# Mutating a minibinder against an Acinetobacter RidA family protein

The target is a RidA family protein from Acinetobacter.

Target sequence: MNSETSLSRIQAFQLINPNTLYNPRAFAYSHIAEVKHFLRVLHISGQGGENQQGQLSCDFSAQTHQAFLNLQLALAHLDASLLDIAVLRIFVVDHSTKKHQFLIQEMQTLWKNHPFPACTLIPVPCLALPAMQIEIEATAYCL

Starting binder sequence: MTIEEARRLYLGNLREILEVANEDDKKLIRKVMRKLREAATPEAFDHVAAVYEGFHGALSEWYLQ

A model of the two together, with the target as the first chain:
């Protein structure tokens, strides 16, 4: 129960970390997102680091920050937040330990004391545009 | 901070952006403001506060930088 369930919010899903698996909180993810009841599923296309004018920073950290802002804007359009995300997929060009550590820090800032979504980090050779260094795909479930 | 103090703060912060936002963003800002005013229970307020936090953070980065 306590390692498998968030008790702080009424949500469409529960984020669960069984005691038989290591504690993933230091790496900013949960092992399982269990969805039982929902009214809406939000499939949010991968968000890159483009600002409102379509401009991409040359800096991975800036693109990552902007990608999460873009994700939050998309969610807010439909009355949702990062806390409604059950699953993330994060695509990273030229993955490294440094990029991974920055992602963990960014997610810890954004989710604070809330459980983290289920998440897979996927290193890729390139993304749709040559300058893109990260893309963040999300699936949210809402009551 | 109490729910009423947070509501007042969040509405004030959104009004700040409302004054400089483009027309499409103004519509969404007004929608979030309405939901903040209408959230009567702690559970309803917690939900809309999470929406507010991400939304305000993203828009303030764009409009108030």
């Amino acid at each position: 129960m306590n390692s498998e369930t968030s008790l702080s919010r009424i949500q469409a899903f529960q984020l669960i970390n069984p005691n038989t698996l290591y504690n993933p909180r230091a790496f900013a993810y949960s092992h399982i997102a269990e969805v039982k009841h929902f009214l809406r599923v939000l499939h949010i296309s991968g968000q890159g680091g483009e600002n409102q004018q379509g401009q991409l920073s040359c800096d991975f950290s800036a693109q990552t920050h902007q990608a999460f802002l873009n994700l939050q804007l998309a969610l807010a359009h439909l009355d949702a937040s990062l806390l409604d995300i059950a699953v993330l997929r994060i695509f990273v060009v030229d993955h490294s330990t440094k990029k991974h550590q920055f992602l963990i820090q960014e997610m810890q800032t954004l989710w604070k004391n809330h459980p983290f979504p289920a998440c897979t980090l996927i290193p890729v050779p390139c993304l749709a545009l040559p300058a893109m260094q990260i893309e963040i795909e999300a699936t949210a479930y809402c009551l | 901070m109490t729910i009423e103090e947070a509501r007042r703060l969040y509405l004030g912060n959104l009004r700040e952006i409302l004054e400089v936002a483009n027309e499409d963003d103004k519509k969404l800002i007004r929608k979030v403001m309405r939901k903040l005013r209408e959230a009567a229970t702690p559970e309803a307020f917690d939900h809309v506060a999470a929406v507010y936090e991400g939304f305000h953070g993203a828009l303030s980065e764009w409009y108030l930088q």

Every structure and every verdict on binding here is a computed prediction, not a measurement.

## K35N

Q: What happens when the binder's K35, on helix 2, becomes asparagine?

A: The mutant comes out ahead in the prediction. K35 lies against the target's D79 and forms a salt bridge with it, whereas N35 makes a hydrogen bond to the same residue. A short, neutral side chain may fit this spot better than a long, flexible one. K35N is carried forward.

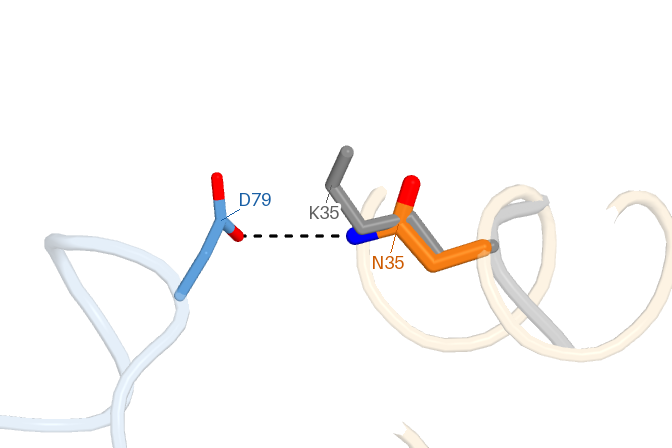
K35N beside the target's D79, with the old side chain in gray, the new one in orange and the target in blue. Dashes in these pictures mark polar contacts in a single prediction; the text follows the consensus of the predictions, so the two can differ.

## N35R

Q: How does arginine compare with asparagine at the same position?

A: It is computed to be strongly unfavorable. R35 trades the hydrogen bond for packing and a salt bridge with the target's D79, much as lysine had. Both long, positive residues trail asparagine, which suggests that pairing charges is not enough here. N35 stays.

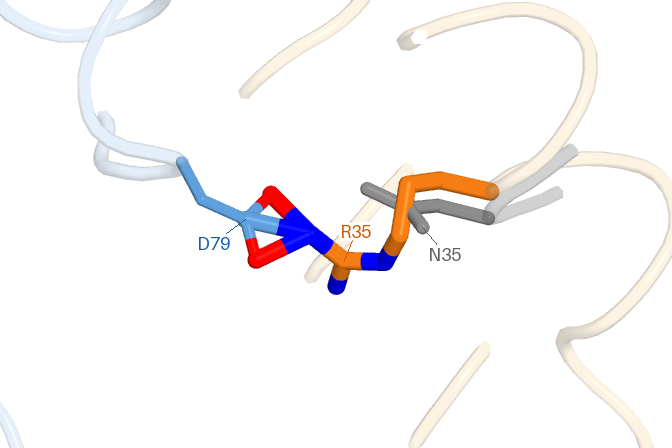
N35R next to the target's D79.

## H47K

Q: What does lysine do in place of the binder's H47, on helix 3?

A: This mutation is expected to hurt badly. In the best design so far, H47 only grazes the target's R9, and with lysine the binder cannot be placed reliably. A positive charge near an arginine could contribute, but there are no new contacts to check that against.

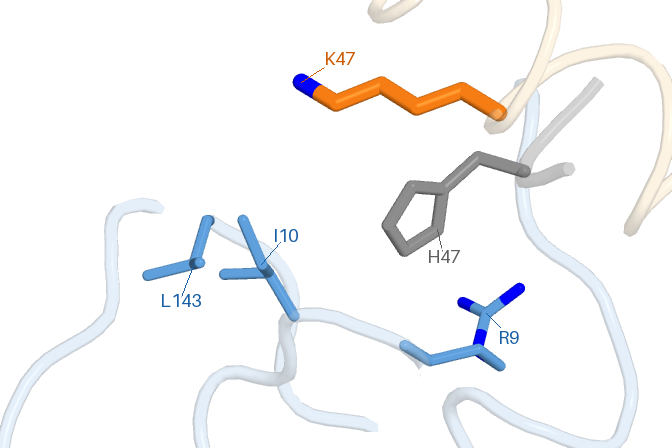
H47K with the target's R9, I10 and L143.

## D25L+E61S

Q: What if two binder acids change together, D25 to leucine and E61 to serine?

A: The pair comes out far behind in the prediction. E61 hydrogen-bonds to the target's H65 and rests against H65 and L69, while S61 holds no lasting contact. Position 25 merely swaps a faint touch on the target's Q52 for one on L73.

Elsewhere, the binder's N22 and D24 gain hydrogen bonds to Q52, and its L28 moves from the target's H77 to A76. Its F55 and A58 lose their packing on A76 and L73, respectively. Losing E61 is a plausible cost, though the two mutations are not separated.

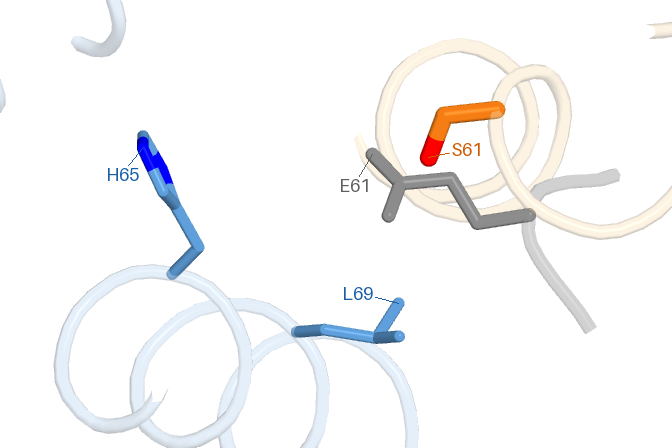
E61S with the target's H65 and L69.

## D46Q

Q: How does the binder fare with glutamine replacing D46 on helix 3?

A: The change is computed to be very unfavorable. D46 forms a salt bridge with the target's R9, and the mutant yields no trustworthy arrangement of the complex. Glutamine is polar but longer and uncharged, so a reasonable inference is that R9 needs a negative partner.

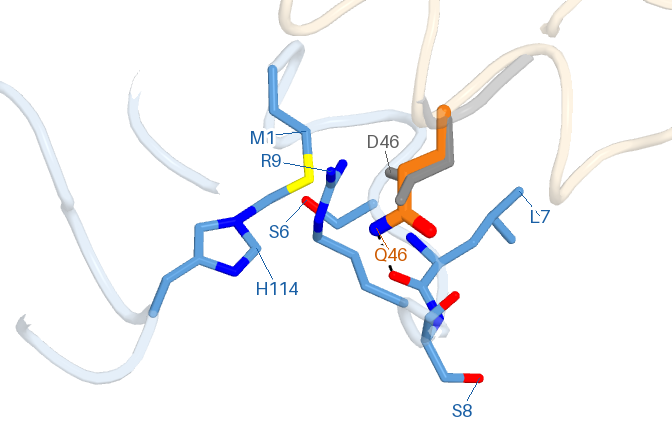
D46Q among the target's M1, S6, L7, S8, R9 and H114.

## F55V+G57A

Q: What comes of changing the binder's F55 to valine and G57 to alanine, both on helix 3?

A: Together they are expected to help greatly. F55 presses against the target's L73 and A76, which V55 only brushes, and position 57 skims the target's L69 before and after. Meanwhile, the binder's L28 gains packing on the target's A76, and its E43 on the target's I10.

Removing the bulky ring may let the binder settle differently, and alanine generally steadies a helix better than glycine. Neither mutation can be credited alone. Both are carried forward, making K35N+F55V+G57A the best design so far.

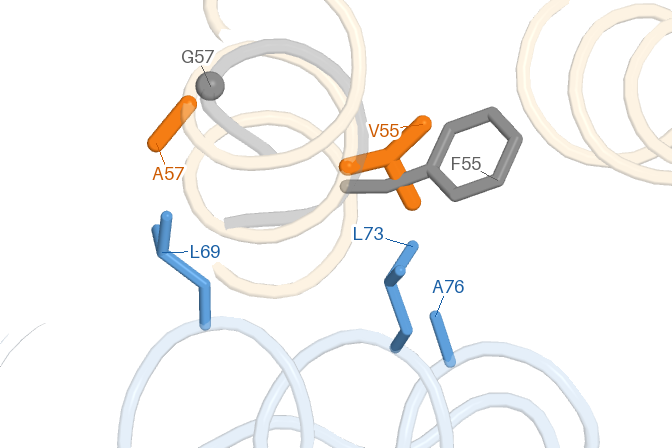
F55V+G57A with the target's L69, L73 and A76.

## V51F+G54D

Q: Suppose the binder's V51 becomes phenylalanine and G54 becomes aspartate. What follows?

A: In the prediction, this mutant falls far behind the best design so far. V51 nestles against the target's A76 and A80, and G54 lightly touches its Q72. With both enlarged, no dependable binding position emerges. This stretch of helix 3 may sit too close to the target for one or both new side chains.

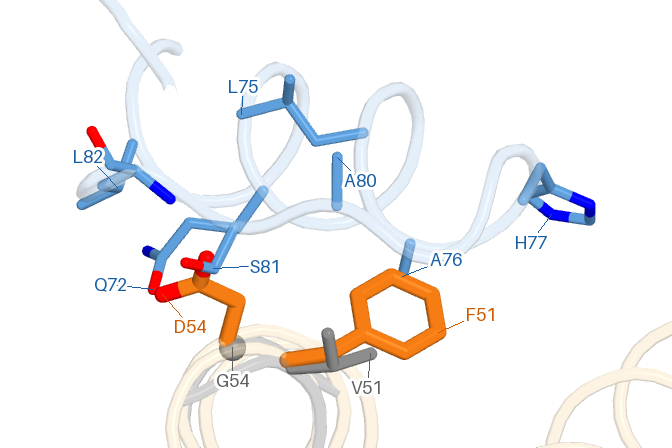
V51F+G54D laid onto the earlier design's pose, near target residues including Q72, A76 and A80.

## L28Y

Q: What is the effect of tyrosine at the binder's L28, on helix 2?

A: Tyrosine is computed to be highly unfavorable. L28 sits against the target's A76 and H77. Y28 keeps that packing and adds hydrogen bonds to the target backbone at L73, A76 and H77. The contacts do not explain the result, a reminder that added bonds need not improve a design.

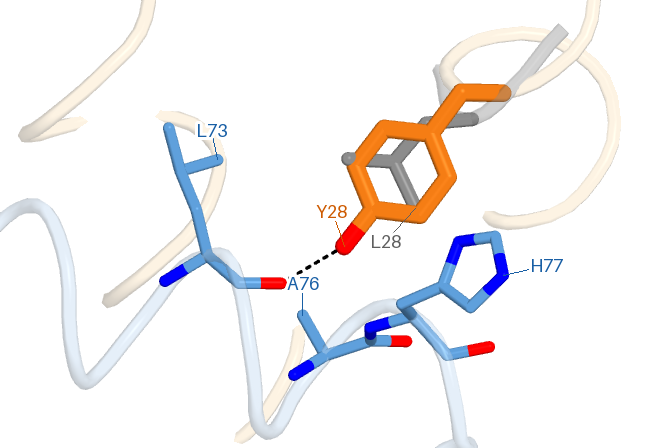
L28Y with the target's L73, A76 and H77.

## E43N+G54D

Q: How does the binder do with asparagine at E43 and aspartate at G54?

A: The combination is expected to hurt severely. Beforehand, E43 leans on the target's I10 and G54 just reaches its Q72; afterward, the binder's placement is uncertain. Both mutants containing G54D fare poorly, which casts suspicion on that aspartate, although neither tests it alone.

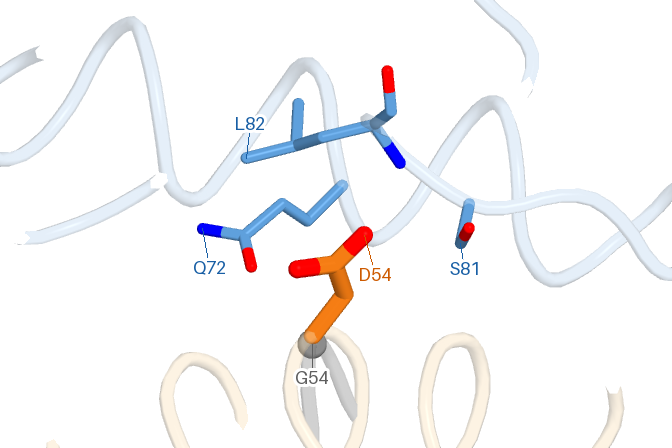
G54D overlaid on the earlier design's pose, with the target's Q72, S81 and L82.

## A58V+Y63N

Q: What about valine for the binder's A58, along with asparagine for Y63?

A: This mutant comes out a long way behind in the prediction. V58 meets the target's L69 and L73 just as alanine does, and N63 gives up a faint contact with the target's Q52. The neighbors change more: the binder's L59 leaves L73, while its W62 picks up L73 but loses its packing on the target's N51 and its hydrogen bond to Q52. Either mutation could be disturbing the end of helix 3.

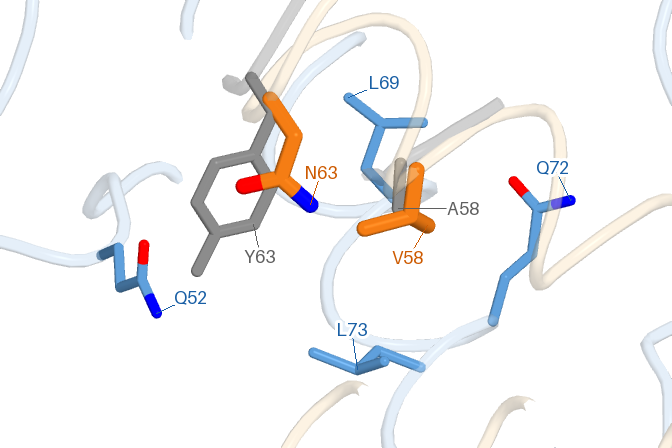
A58V+Y63N with the target's Q52, L69, Q72 and L73.

## L59F+W62R

Q: What happens with phenylalanine at the binder's L59 and arginine at W62?

A: The pair is computed to be sharply unfavorable. L59 normally rests on the target's L73, while W62 lies along the target's N51, Q52 and Q53 and hydrogen-bonds to Q52. The mutant shifts position, putting F59 on the target's I10 and R62 on its L7 and I10. The binder's L28 also loses the target's H77, and its E61 no longer bonds to H65. The original pair may therefore help set the orientation of the whole binder.

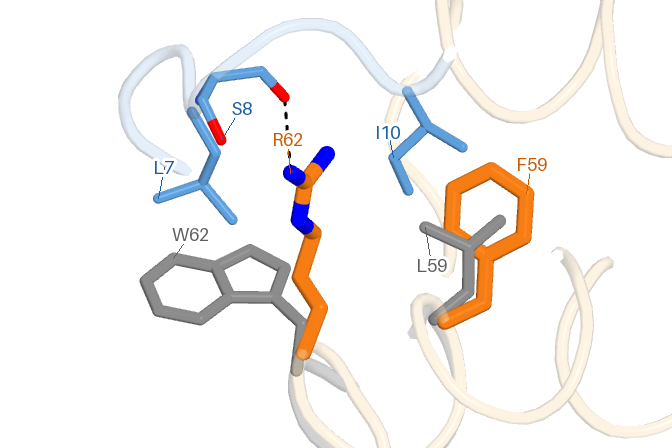
L59F+W62R with the old binder laid onto the new pose, beside the target's L7, S8 and I10.

## A58L

Q: How does leucine alone perform at the binder's A58?

A: It is expected to hurt a great deal. L58 contacts the target's L69 and L73, as alanine does, and the binder's L28 gains packing on L73. No lost contact accounts for the outcome. Taken with A58V+Y63N, it hints that this hydrophobic spot suits a very small side chain.

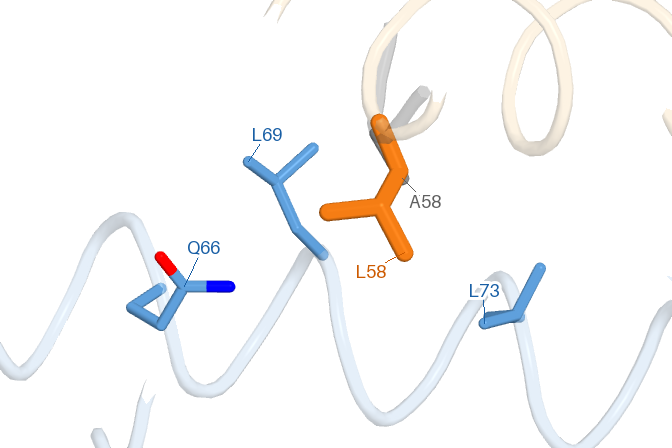
A58L with the target's Q66, L69 and L73.

## V51K+Y63F

Q: What if the binder's V51 becomes lysine while Y63 becomes phenylalanine?

A: The prediction puts this mutant far behind. V51 fits against the target's A76 and A80, Y63 has only a glancing contact with its Q52, and the mutant finds no convincing fit. A long, charged side chain facing small, nonpolar alanines seems the likelier problem, though Y63F cannot be cleared.

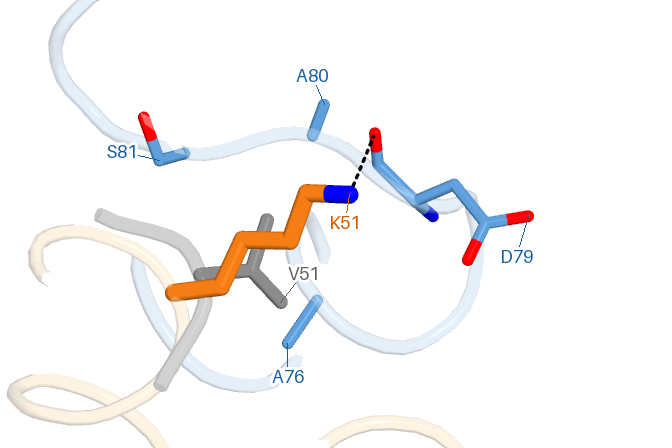
V51K with the target's A76, D79, A80 and S81.

## L28A+E53K

Q: Where do alanine at the binder's L28 and lysine at E53 leave the design?

A: They are computed to be deeply unfavorable. L28 covers the target's A76 and H77, and E53 forms a salt bridge with its K112. The mutant's structure is too uncertain to read contacts from. Alanine would offer less packing surface and lysine would face another positive charge, so either could be responsible.

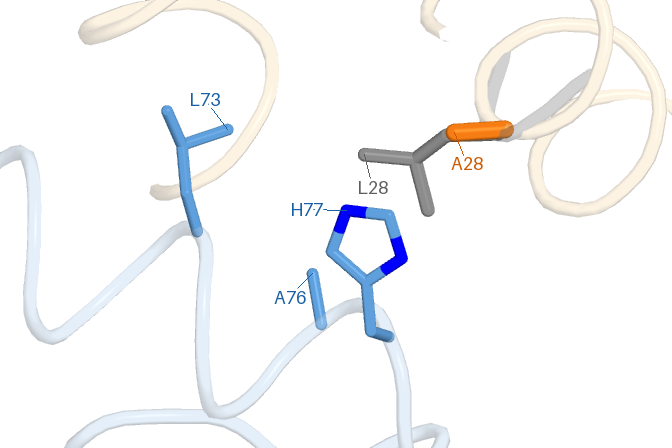
L28A superimposed on the earlier design's pose, with the target's L73, A76 and H77.

## H47L+E53L

Q: What results from putting leucine at both H47 and E53 of the binder?

A: This is expected to hurt considerably. H47 sits at the fringe of the target's R9 and D84, while E53 pairs with its K112. The mutant cannot be positioned with confidence. Both sites face charged residues, which probably makes them poor places for a purely hydrophobic side chain.

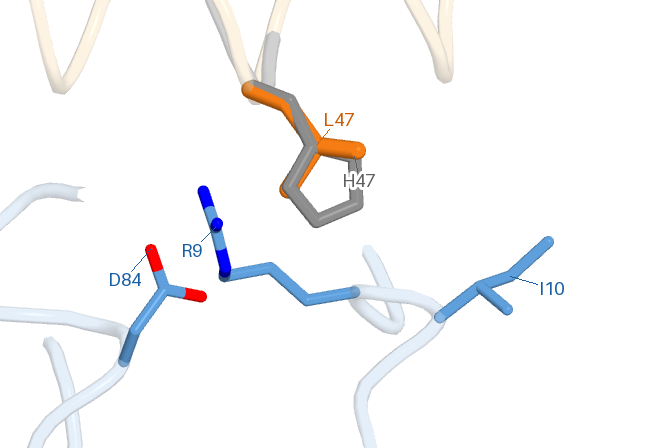
H47L set onto the earlier design's pose, with the target's R9, I10 and D84.

## K31R

Q: How does arginine compare with the binder's K31, on helix 2?

A: Arginine comes out far behind in the prediction. K31 both hydrogen-bonds to the backbone of the target's H77 and forms a salt bridge with its D79. With R31, no reliable complex is predicted. Since the charge is unchanged, the site may depend on lysine's reach and compact tip.

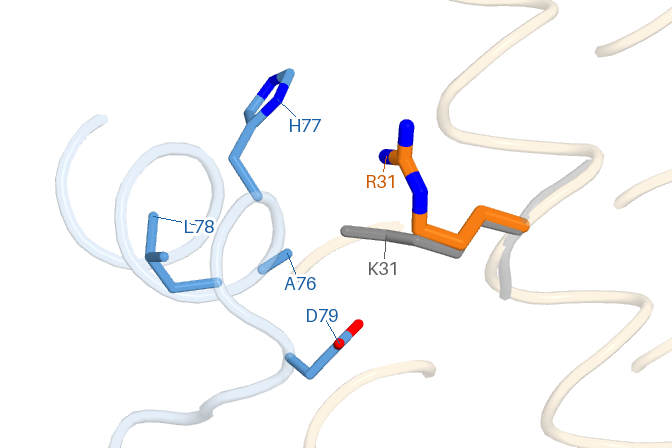
K31R laid onto the earlier design's pose, with the target's A76, H77, L78 and D79.

## T41S+H47S

Q: What do serines do at the binder's T41, in a loop, and H47, on helix 3?

A: The double mutation is computed to be very unfavorable. T41 has no persistent target contact and H47 only skirts the target's R9 and D84, yet the mutant's placement is unresolved. Such light contacts explain little. Still, every mutant that replaces H47 does badly, so histidine may have a role they do not reveal.

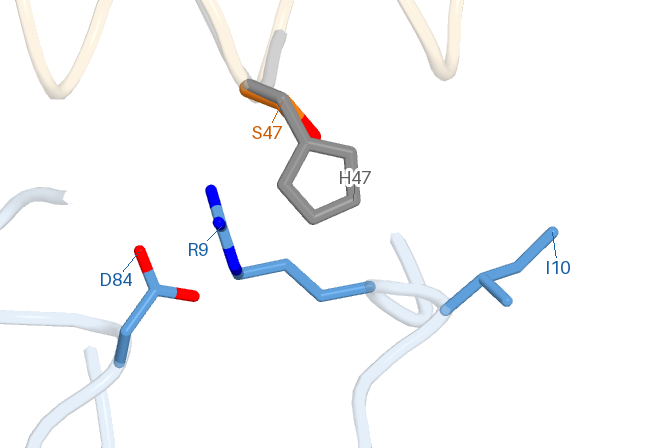
H47S overlaid on the earlier design's pose, with the target's R9, I10 and D84.

## L28V+D46R

Q: What follows when the binder's L28 becomes valine and D46 becomes arginine?

A: These mutations are expected to hurt heavily. V28 keeps leucine's packing on the target's H77 but not on A76. R46 loses the salt bridge to the target's R9 and finds no stable partner, and the binder's A58 comes off the target's L73. The outcome agrees with D46Q in suggesting that the acid matters, although reduced packing may share the blame.

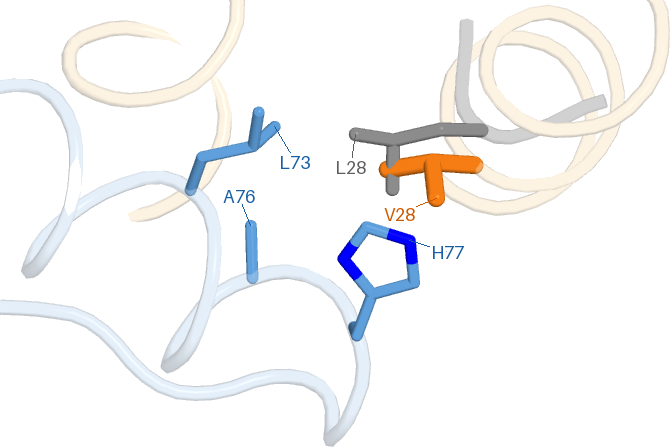
L28V with the target's L73, A76 and H77.

## N35Q

Q: What does glutamine do in place of the binder's N35?

A: It ends up far behind in the prediction. In the best design so far, N35 has only a slight contact with the target's D79, and the glutamine mutant has no well-defined place on the target. So weak a contact hardly explains the gap. Lysine, arginine and glutamine are all longer than asparagine, however, so length may be what counts.

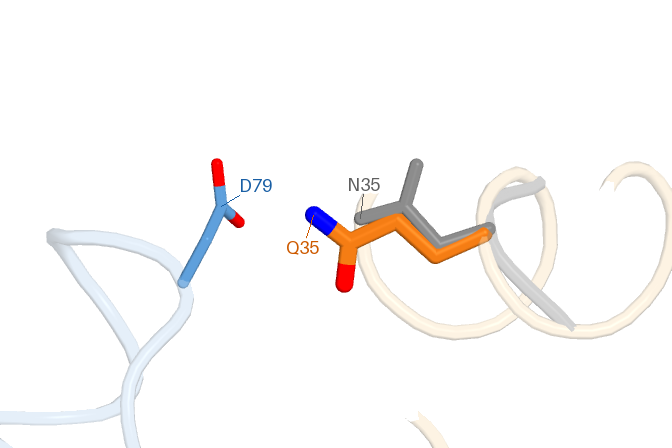
N35Q placed on the earlier design's pose, next to the target's D79.

## What this target wants from a binder

The best design overall is K35N+F55V+G57A, which comes out far ahead of the start in the prediction and has a confidently modelled interface.

Final binder sequence: MTIEEARRLYLGNLREILEVANEDDKKLIRKVMRNLREAATPEAFDHVAAVYEGVHAALSEWYLQ

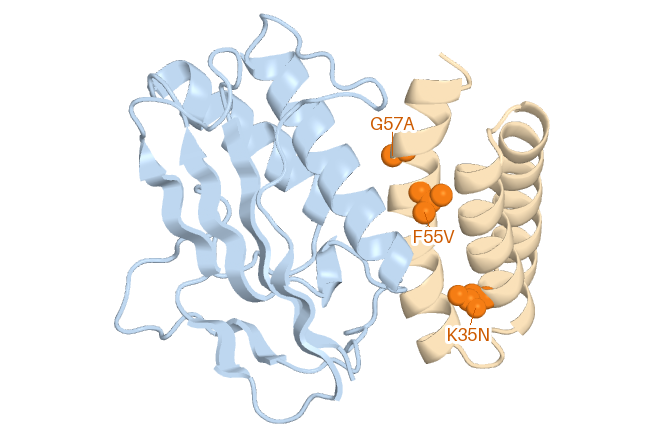
The whole final complex, with the target in pale blue, the binder in pale orange and the side chains of K35N+F55V+G57A as orange spheres.

The predictions favor small to medium nonpolar side chains at the center of the interface. The binder's L28 lies on the target's A76 and H77, its V51 on A76 and A80, its A50 on L83, its A58 on L69 and L73, and its L59 on L73.

Around that center, they favor matched polar partners. The binder's K31, D46 and E53 form salt bridges with the target's D79, R9 and K112, respectively. Its E61 hydrogen-bonds to the target's H65, its D25 and W62 both bond to Q52, and its E43 rests on I10. The broad ring of W62 also covers the target's loop from N51 to Q53. Among binder positions with little direct contact, the preferred choices are asparagine at 35, histidine at 47, and valine at 55 together with alanine at 57.

Single mutations in the binder argue against extra bulk at 28 or 58, longer side chains at 35, glutamine at 46, lysine at 47 and even arginine at 31. Paired mutations suggest, less directly, avoiding larger residues at 51 and 54 and keeping E53, L59, E61 and W62. Throughout, predicted binding seems to depend more on how well each side chain fits than on adding contacts.